# Side-chain replacements in a minibinder against the Sigma D regulator

The target was the Sigma D regulator from Gammaproteobacteria incertae sedis: MYSGSGEERRARTKNMVDKWLAERQQMLVLYCKLAGVESFDPDKPEKQLLRDFCQLMVDYVAFGHFEVYDRITSGEERRGEVIKVAEAAYPRISEVTESVVSFNDKYDLADHEQSLEDLATDLSILGEELAGRIELEDKLVKALMR

The starting design was an 86-residue minibinder: SARRLVAELEALLELLIEGEGDPDDFVDALVDIIDEFGDDSKRVAKLLRLLIKYFDPDDVDEETIDPGISFLKFVIRVVEEEDDDD

The predicted pose of the binder on its target:
Amino acid sequence: MYSGSGEERRARTKNMVDKWLAERQQMLVLYCKLAGVESFDPDKPEKQLLRDFCQLMVDYVAFGHFEVYDRITSGEERRGEVIKVAEAAYPRISEVTESVVSFNDKYDLADHEQSLEDLATDLSILGEELAGRIELEDKLVKALMR
Amino acid sequence: SARRLVAELEALLELLIEGEGDPDDFVDALVDIIDEFGDDSKRVAKLLRLLIKYFDPDDVDEETIDPGISFLKFVIRVVEEEDDDD
Repeated sequence: MYSGSGEERRARTKNMVDKWLAERQQMLVLYCKLAGVESFDPDKPEKQLLRDFCQLMVDYVAFGHFEVYDRITSGEERRGEVIKVAEAAYPRISEVTESVVSFNDKYDLADHEQSLEDLATDLSILGEELAGRIELEDKLVKALMR
Repeated sequence: SARRLVAELEALLELLIEGEGDPDDFVDALVDIIDEFGDDSKRVAKLLRLLIKYFDPDDVDEETIDPGISFLKFVIRVVEEEDDDD
């Protein structure tokens, strides 16, 4: 079988989607744990939890950009329905990526005592944006898996 | 109102902590809360939808329950903080 066959293309798409959703779920687990921290002690594993969350969040949005979006825009995806859904969703998905980068920049270099006072508010805003992104991603996944 | 929403979320939190009920009933209760209160706060509605997505997998294991409890407590705090700003 050639690597460009319809059967191989659909298997690669399924593998890509499975990886994408697995990374999303791993990120969501850390988000939920981090959001639930009521008092942040810089000498405790909560510091590592924030660092791990930022890394998974960046990995998740990078996967969406480099493995999903680029594959669609490079012409590998020819199904008009998938292209239409992706074109409608990606402006908002890209805005959320920028919010993720800003969150990561703020907390990647943060002093644990002072820079964490906004964390709860920042997480509530980030969660709202992630929820909207996930709704759009699910529409794209549904189109990809038809 | 904010007080009614907090009461509903706290009741749901207690059920989750006690391990009572089946996960589909929990998700249905969240959907009902979003339908009733979602217009009052877009952020809270989105956070509750995120929690529903978190609990959606058929392979829910015991390691996912504790983060879900933690997040629901966080959502309650968000509701209370939004009310205090008024």

The site lay mainly on two helical stretches of the target, Gln25 to Gly36 and Ala120 to Glu135. Nonpolar and small residues such as Leu28, Ala35 and Gly127 shared it with the acidic Glu38, Glu128 and Glu135. The binder approached through helices 3 and 4.

All structures and binding effects described here were computed, not measured, and may be mistaken. Each design was made from, and compared with, the best so far, called the parent.

1. Leu50→Pro/Phe74→Leu altered both contact helices. Binder Leu50 had touched target Leu28, Tyr31, Gly127 and Ala131, while binder Phe74 had covered target Ala35, Ala120, Leu123 and Ser124. The pair was predicted to weaken binding. The binder relocated, with Pro50 against target Ala62 and Leu74 against target Thr97, Glu98 and Val101. Proline may have distorted helix 3, although the lost ring could also have mattered.

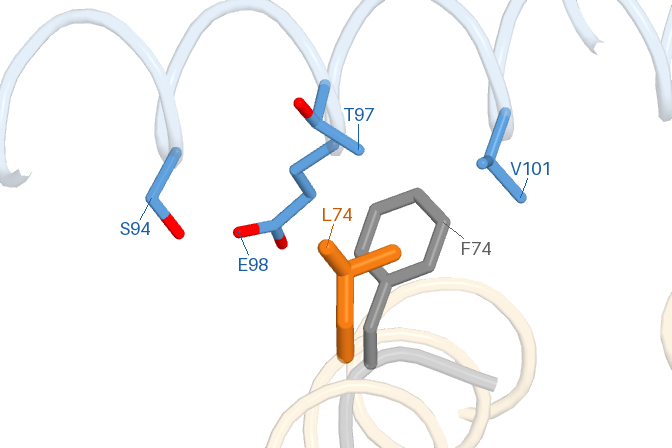
Phe74→Leu near target Ser94, Thr97, Glu98 and Val101, with the parent overlaid on the new pose (old side chain gray, new orange, target blue). These views use one predicted model apiece and draw its polar contacts as dashes; a bond that most other predictions lack is treated as absent in the text.

2. Arg43→Asn/Leu47→Gln put two amides on helix 3. The arginine had hydrogen-bonded to target Ser124 and formed a salt bridge with Glu128; the leucine had rested on target Ser124 and Gly127. Following these replacements, the modelled complex was far less stable. No reliable placement emerged, perhaps because a charge pair and a nonpolar contact were removed together.

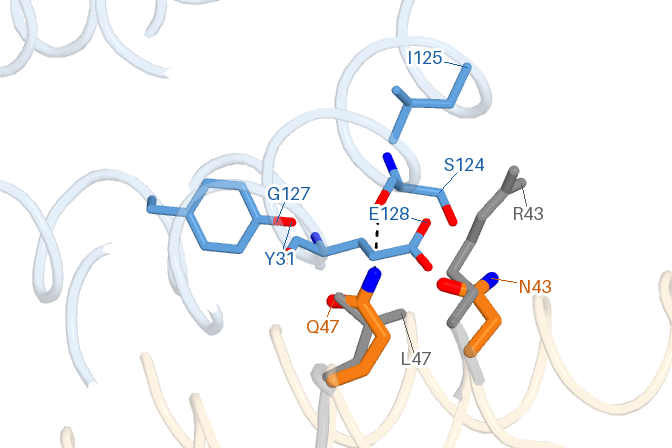
Arg43→Asn/Leu47→Gln with target Tyr31, Ser124, Gly127 and Glu128.

3. Lys46→Thr/Pro67→Asn replaced a helix 3 lysine, which had touched target Glu128 and Ala131 and paired with Glu135, and a helix 4 proline lying against target Lys33. The predicted affinity trailed the parent's by a wide margin. The binder could not be positioned with confidence. Threonine cannot form the salt bridge, but either replacement might have been responsible.

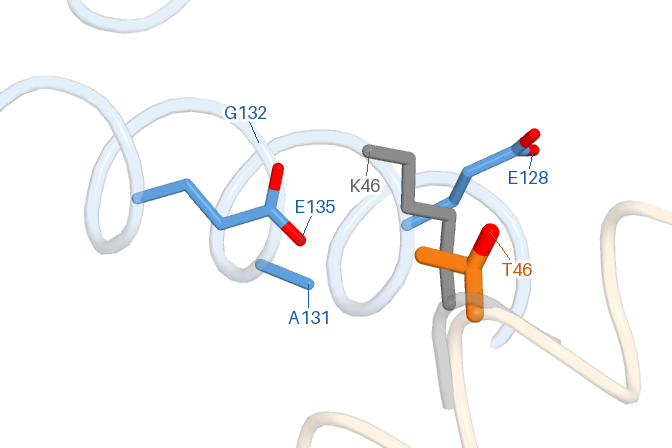
Lys46→Thr with target Glu128, Ala131, Gly132 and Glu135.

4. Lys53→Leu/Tyr54→Val changed neighbors on helix 3. The lysine had touched target Ile134 and paired with Asp138, but lay near the like-charged Arg24. The tyrosine had contacted target Leu28, Val29 and Cys32. Relative to the parent, this design was predicted to bind better, and it became the new parent. Leu53 met target Leu28 and Ile134, Val54 touched target Leu28 and made a backbone hydrogen bond to Gln25, and binder Pro67 reached target Val29. Nonpolar packing and relief of repulsion plausibly outweighed the lost salt bridge.

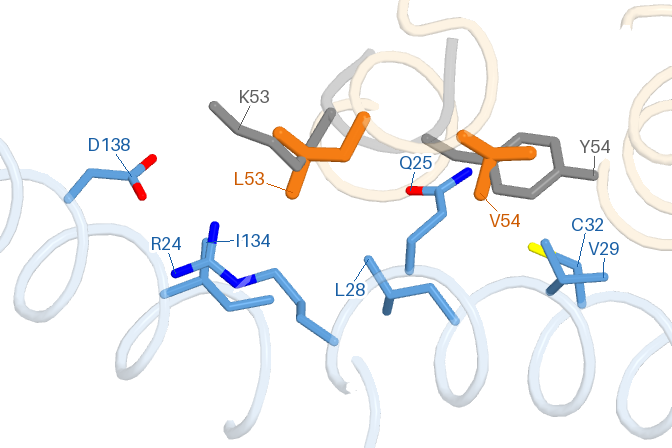
Lys53→Leu/Tyr54→Val with target Arg24, Gln25, Leu28, Ile134 and Asp138.

5. Pro23→Lys/Leu47→Asn combined a helix 2 position lacking steady target contact with the leucine over target Gly127. Introduced into the binder, the pair gave a severely compromised computed affinity. Lys23 made no lasting contact, and Asn47 only grazed target Tyr31. Although binder Pro57 reached target Gln25, binder Lys46 lost its salt bridge and Leu50 parted from target Leu28, suggesting that helix 3 had shifted.

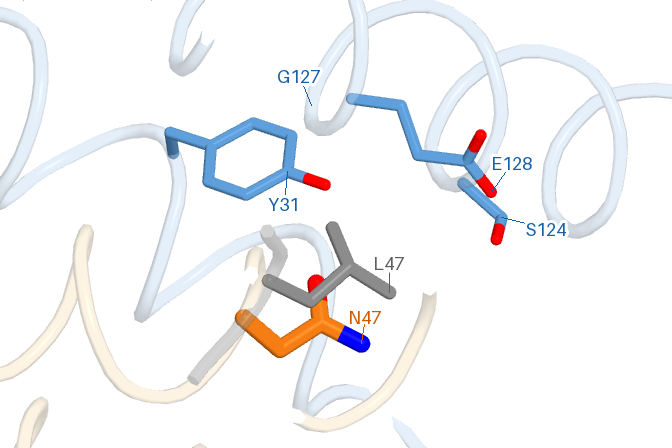
Leu47→Asn with target Tyr31, Ser124, Gly127 and Glu128.

6. Arg43→Lys/Leu53→Met kept each side chain's chemical class. The arginine had engaged target Ser124, Ile125 and Glu128, and the leucine target Leu28 and Ile134. Benchmarked against the parent, the design ranked lower for predicted binding. Met53 retained both partners and Lys43 its hydrogen bond, but the salt bridges to target Glu128 and Glu135 disappeared. Arginine's broad guanidinium group may have been better at holding two partners at once.

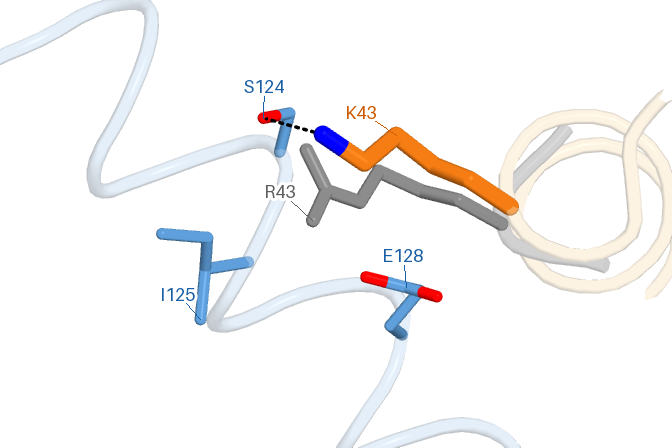
Arg43→Lys with target Ser124, Ile125 and Glu128.

7. Leu47→Asn, this time alone, replaced the side chain covering target Gly127. It was predicted to weaken binding greatly, and no dependable pose was found. This replacement could therefore have accounted for the result of design 5. Glycine leaves a bare patch on a helix, which leucine probably covered better than a polar amide that must shed water to do so.

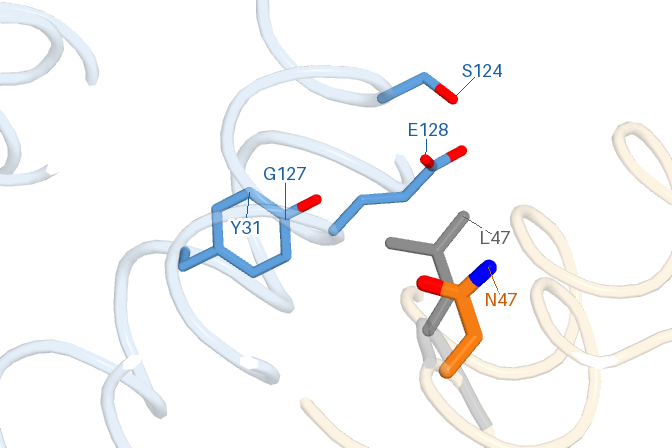
Leu47→Asn alone, beside target Tyr31, Ser124, Gly127 and Glu128.

8. Leu50→Val/Phe74→Trp shortened the residue spanning target Leu28, Tyr31, Gly127 and Ala131 and enlarged the ring over target Ala35, Ala120, Leu123 and Ser124. Afterward, the computed complex was less stable. Val50 reached only target Tyr31, Trp74 lost target Ala120, and binder Arg77 lost its hydrogen bond to the target Ala35 backbone. Gains that included a salt bridge from binder Arg49 to target Glu135 apparently did not offset the poorer fit.

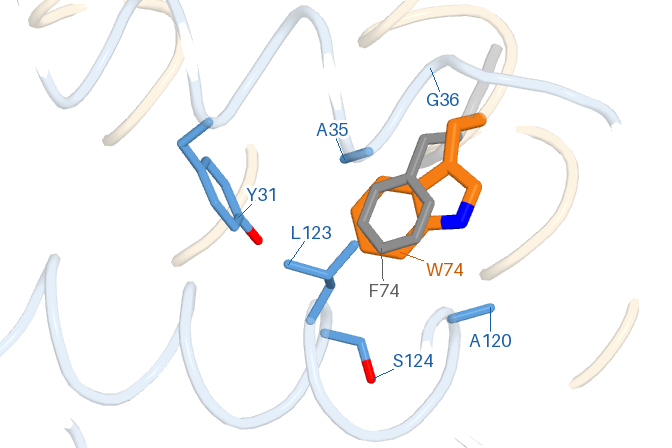
Phe74→Trp with target Ala35, Ala120, Leu123 and Ser124.

9. Leu47→Thr/Leu53→Val placed β-branched residues on helix 3, where one leucine had touched target Gly127 and the other target Leu28 and Ile134. The expected affinity fell short of the parent's. Those contacts survived, and Thr47 added target Glu128, but binder Arg43 lost its hydrogen bond and Lys46 its salt bridge. Binder Arg49 paired with target Glu135 instead. The shorter side chains may have reseated the helix.

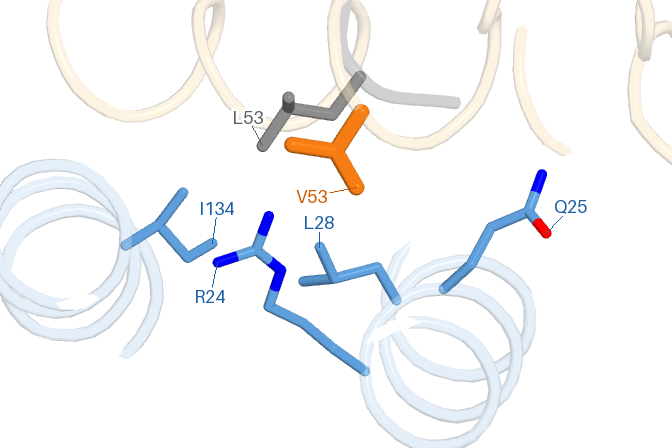
Leu53→Val with target Arg24, Gln25, Leu28 and Ile134.

10. Lys46→Arg preserved the charge of the residue that lay along target Glu128 and Ala131 and paired with Glu135. Relative to the parent, the design probably bound worse, according to the prediction. Arginine kept all the same partners, so the contacts did not explain the difference.

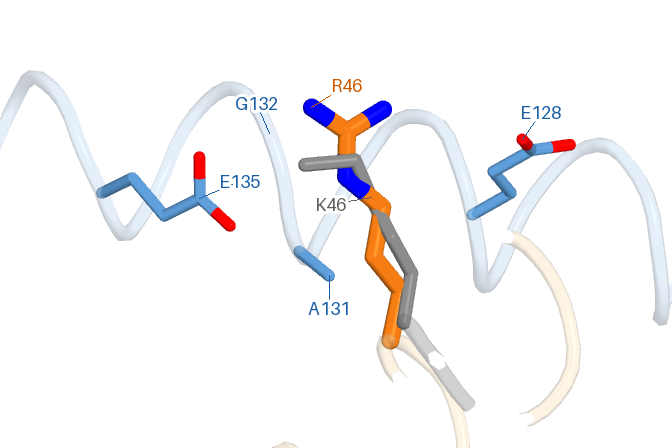
Lys46→Arg with target Glu128, Ala131, Gly132 and Glu135.

11. Ser70→Gly removed a helix 4 side chain that had only brushed target Cys32 and Gly36. In the binder, it gave an improved predicted affinity and was carried forward. Gly70 remained in faint contact with target Gly36, while binder Pro67 exchanged target Val29 for Cys32. Losing the side chain may have let helix 4 settle closer.

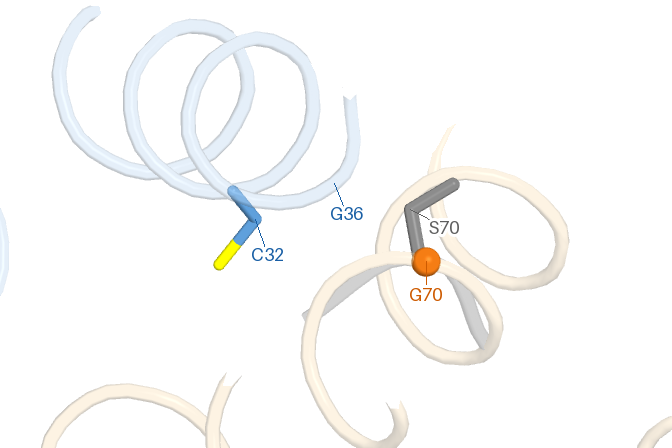
Ser70→Gly with target Cys32 and Gly36.

12. Leu47→Lys/Glu63→Asp put a positive charge at the position over target Gly127 and shortened a helix 4 residue that had skimmed target Val29. Against the parent, the design ranked far lower for computed binding. Asp63 stayed marginal. Lys47 hydrogen-bonded to target Ser124 and paired with Glu128, while binder Arg43 lost target Ser124 and Ile125. The lysine seemed to compete with the arginine while giving up nonpolar cover.

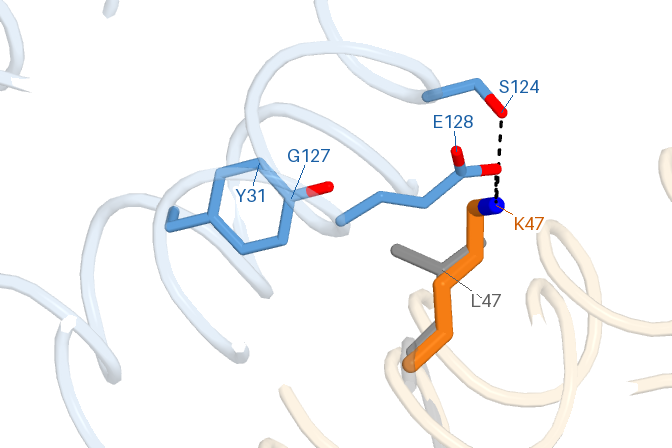
Leu47→Lys with target Tyr31, Ser124, Gly127 and Glu128.

13. Leu16→Ile/Pro57→Gly changed residues in helix 1 and a loop, neither in steady contact with the target. The pair was predicted to strengthen binding, and both were retained. Ile16 stayed out of the interface and Gly57 lightly touched target Gln25. Binder Pro67 regained target Val29, while binder Arg43 lost target Ile125. A more flexible loop or altered internal packing might have helped, but these small contact changes gave no clear explanation.

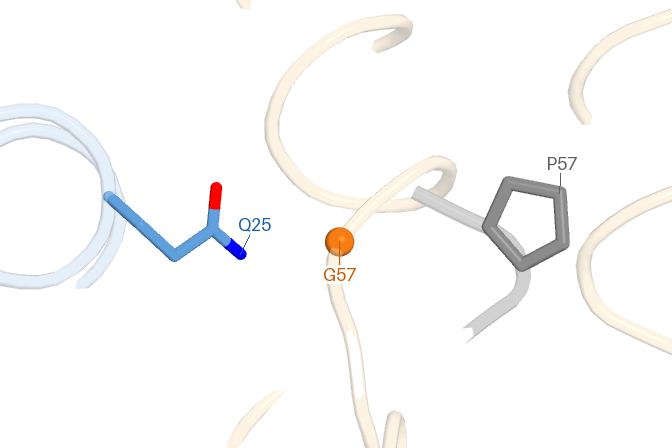
Pro57→Gly near target Gln25, with the parent overlaid on the new pose.

14. Leu47→Glu put a negative charge where leucine had covered target Gly127. Following this replacement, the modelled complex was much less stable. Glu47 made only glancing contact with target Tyr31 and Ser124. Despite gains elsewhere, binder Arg43, Lys46 and Leu50 each lost an interaction. A carboxylate was probably costly to bury here, particularly near target Glu128.

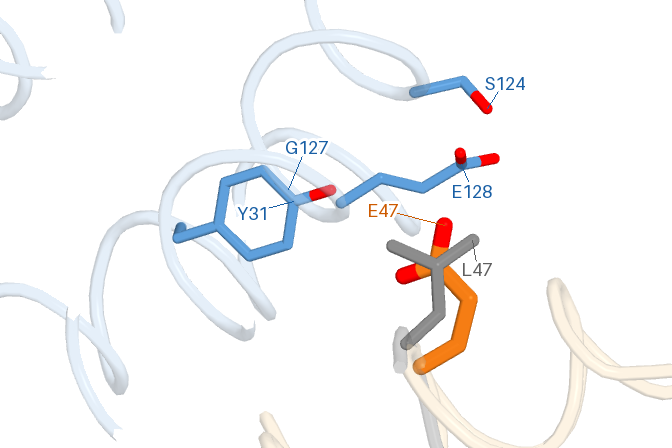
Leu47→Glu with target Tyr31, Ser124, Gly127 and Glu128.

15. Phe71→Lys replaced the helix 4 ring seated on target Tyr31, Cys32 and Ala35. The predicted affinity lagged far behind the parent's, and the binder's position became uncertain. A flexible, charged chain presumably could not stand in for a broad ring on this largely nonpolar patch.

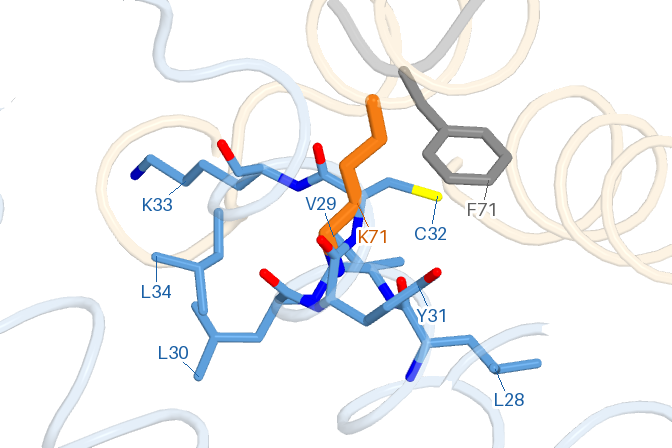
Phe71→Lys, overlaid on the parent's pose, with target residues Leu28 through Leu34.

16. Leu47→Asn/Leu50→His replaced both leucines touching target Gly127, the second of which had also met target Leu28, Tyr31 and Ala131. Compared with the parent, the design ranked far lower for predicted binding. His50 kept most of that packing and hydrogen-bonded to the target Gly127 backbone, but Asn47 scarcely reached target Tyr31, and binder Lys46 lost its salt bridge. Since Asn47 alone had been so damaging, the histidine's own effect remained unknown.

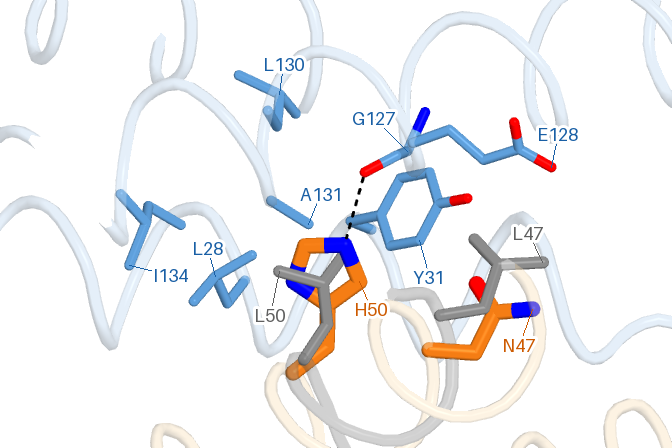
Leu47→Asn/Leu50→His with target Leu28, Tyr31, Gly127, Leu130 and Ala131.

The best overall was design 13, carrying Leu16→Ile/Lys53→Leu/Tyr54→Val/Pro57→Gly/Ser70→Gly. It was predicted to bind far better than the starting design, through a confidently modelled interface.

Its sequence was: SARRLVAELEALLELIIEGEGDPDDFVDALVDIIDEFGDDSKRVAKLLRLLILVFDGDDVDEETIDPGIGFLKFVIRVVEEEDDDD

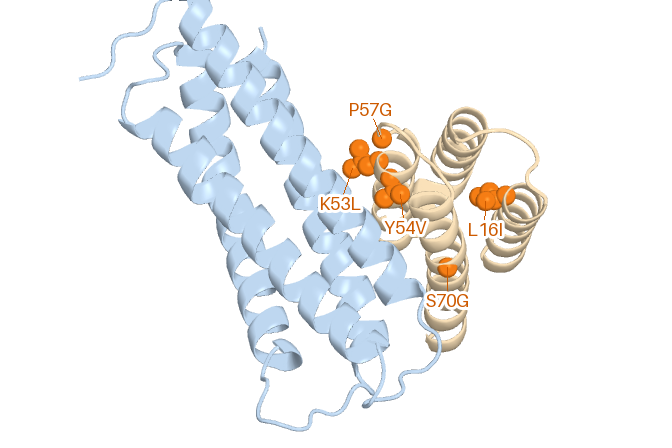
The final complex, with the target pale blue, the binder pale orange and side chains differing from the start as orange spheres.

For this target, the predictions favored a nonpolar center on binder helices 3 and 4: Leu47 and Leu50 over target Gly127, Phe71 on target Tyr31, Cys32 and Ala35, and Phe74 between target Ala35 and Leu123. Single replacements supported Leu47 and Phe71 directly, whereas Leu50 and Phe74 were changed only in pairs. Around this center, binder Arg43, Lys46 and the untested Arg77 paired with target Glu128, Glu135 and Glu38, respectively.

The predicted gains came at or beyond the margins: aliphatic residues at binder positions 53 and 54 together, glycine at 70, and Ile16 with Gly57. The predictions argued against polar or charged residues at binder position 47, even one that made new bonds, and against lysine at 71. They also cautioned against treating lysine and arginine as interchangeable, since conserving the charge at position 46 did not conserve the computed affinity.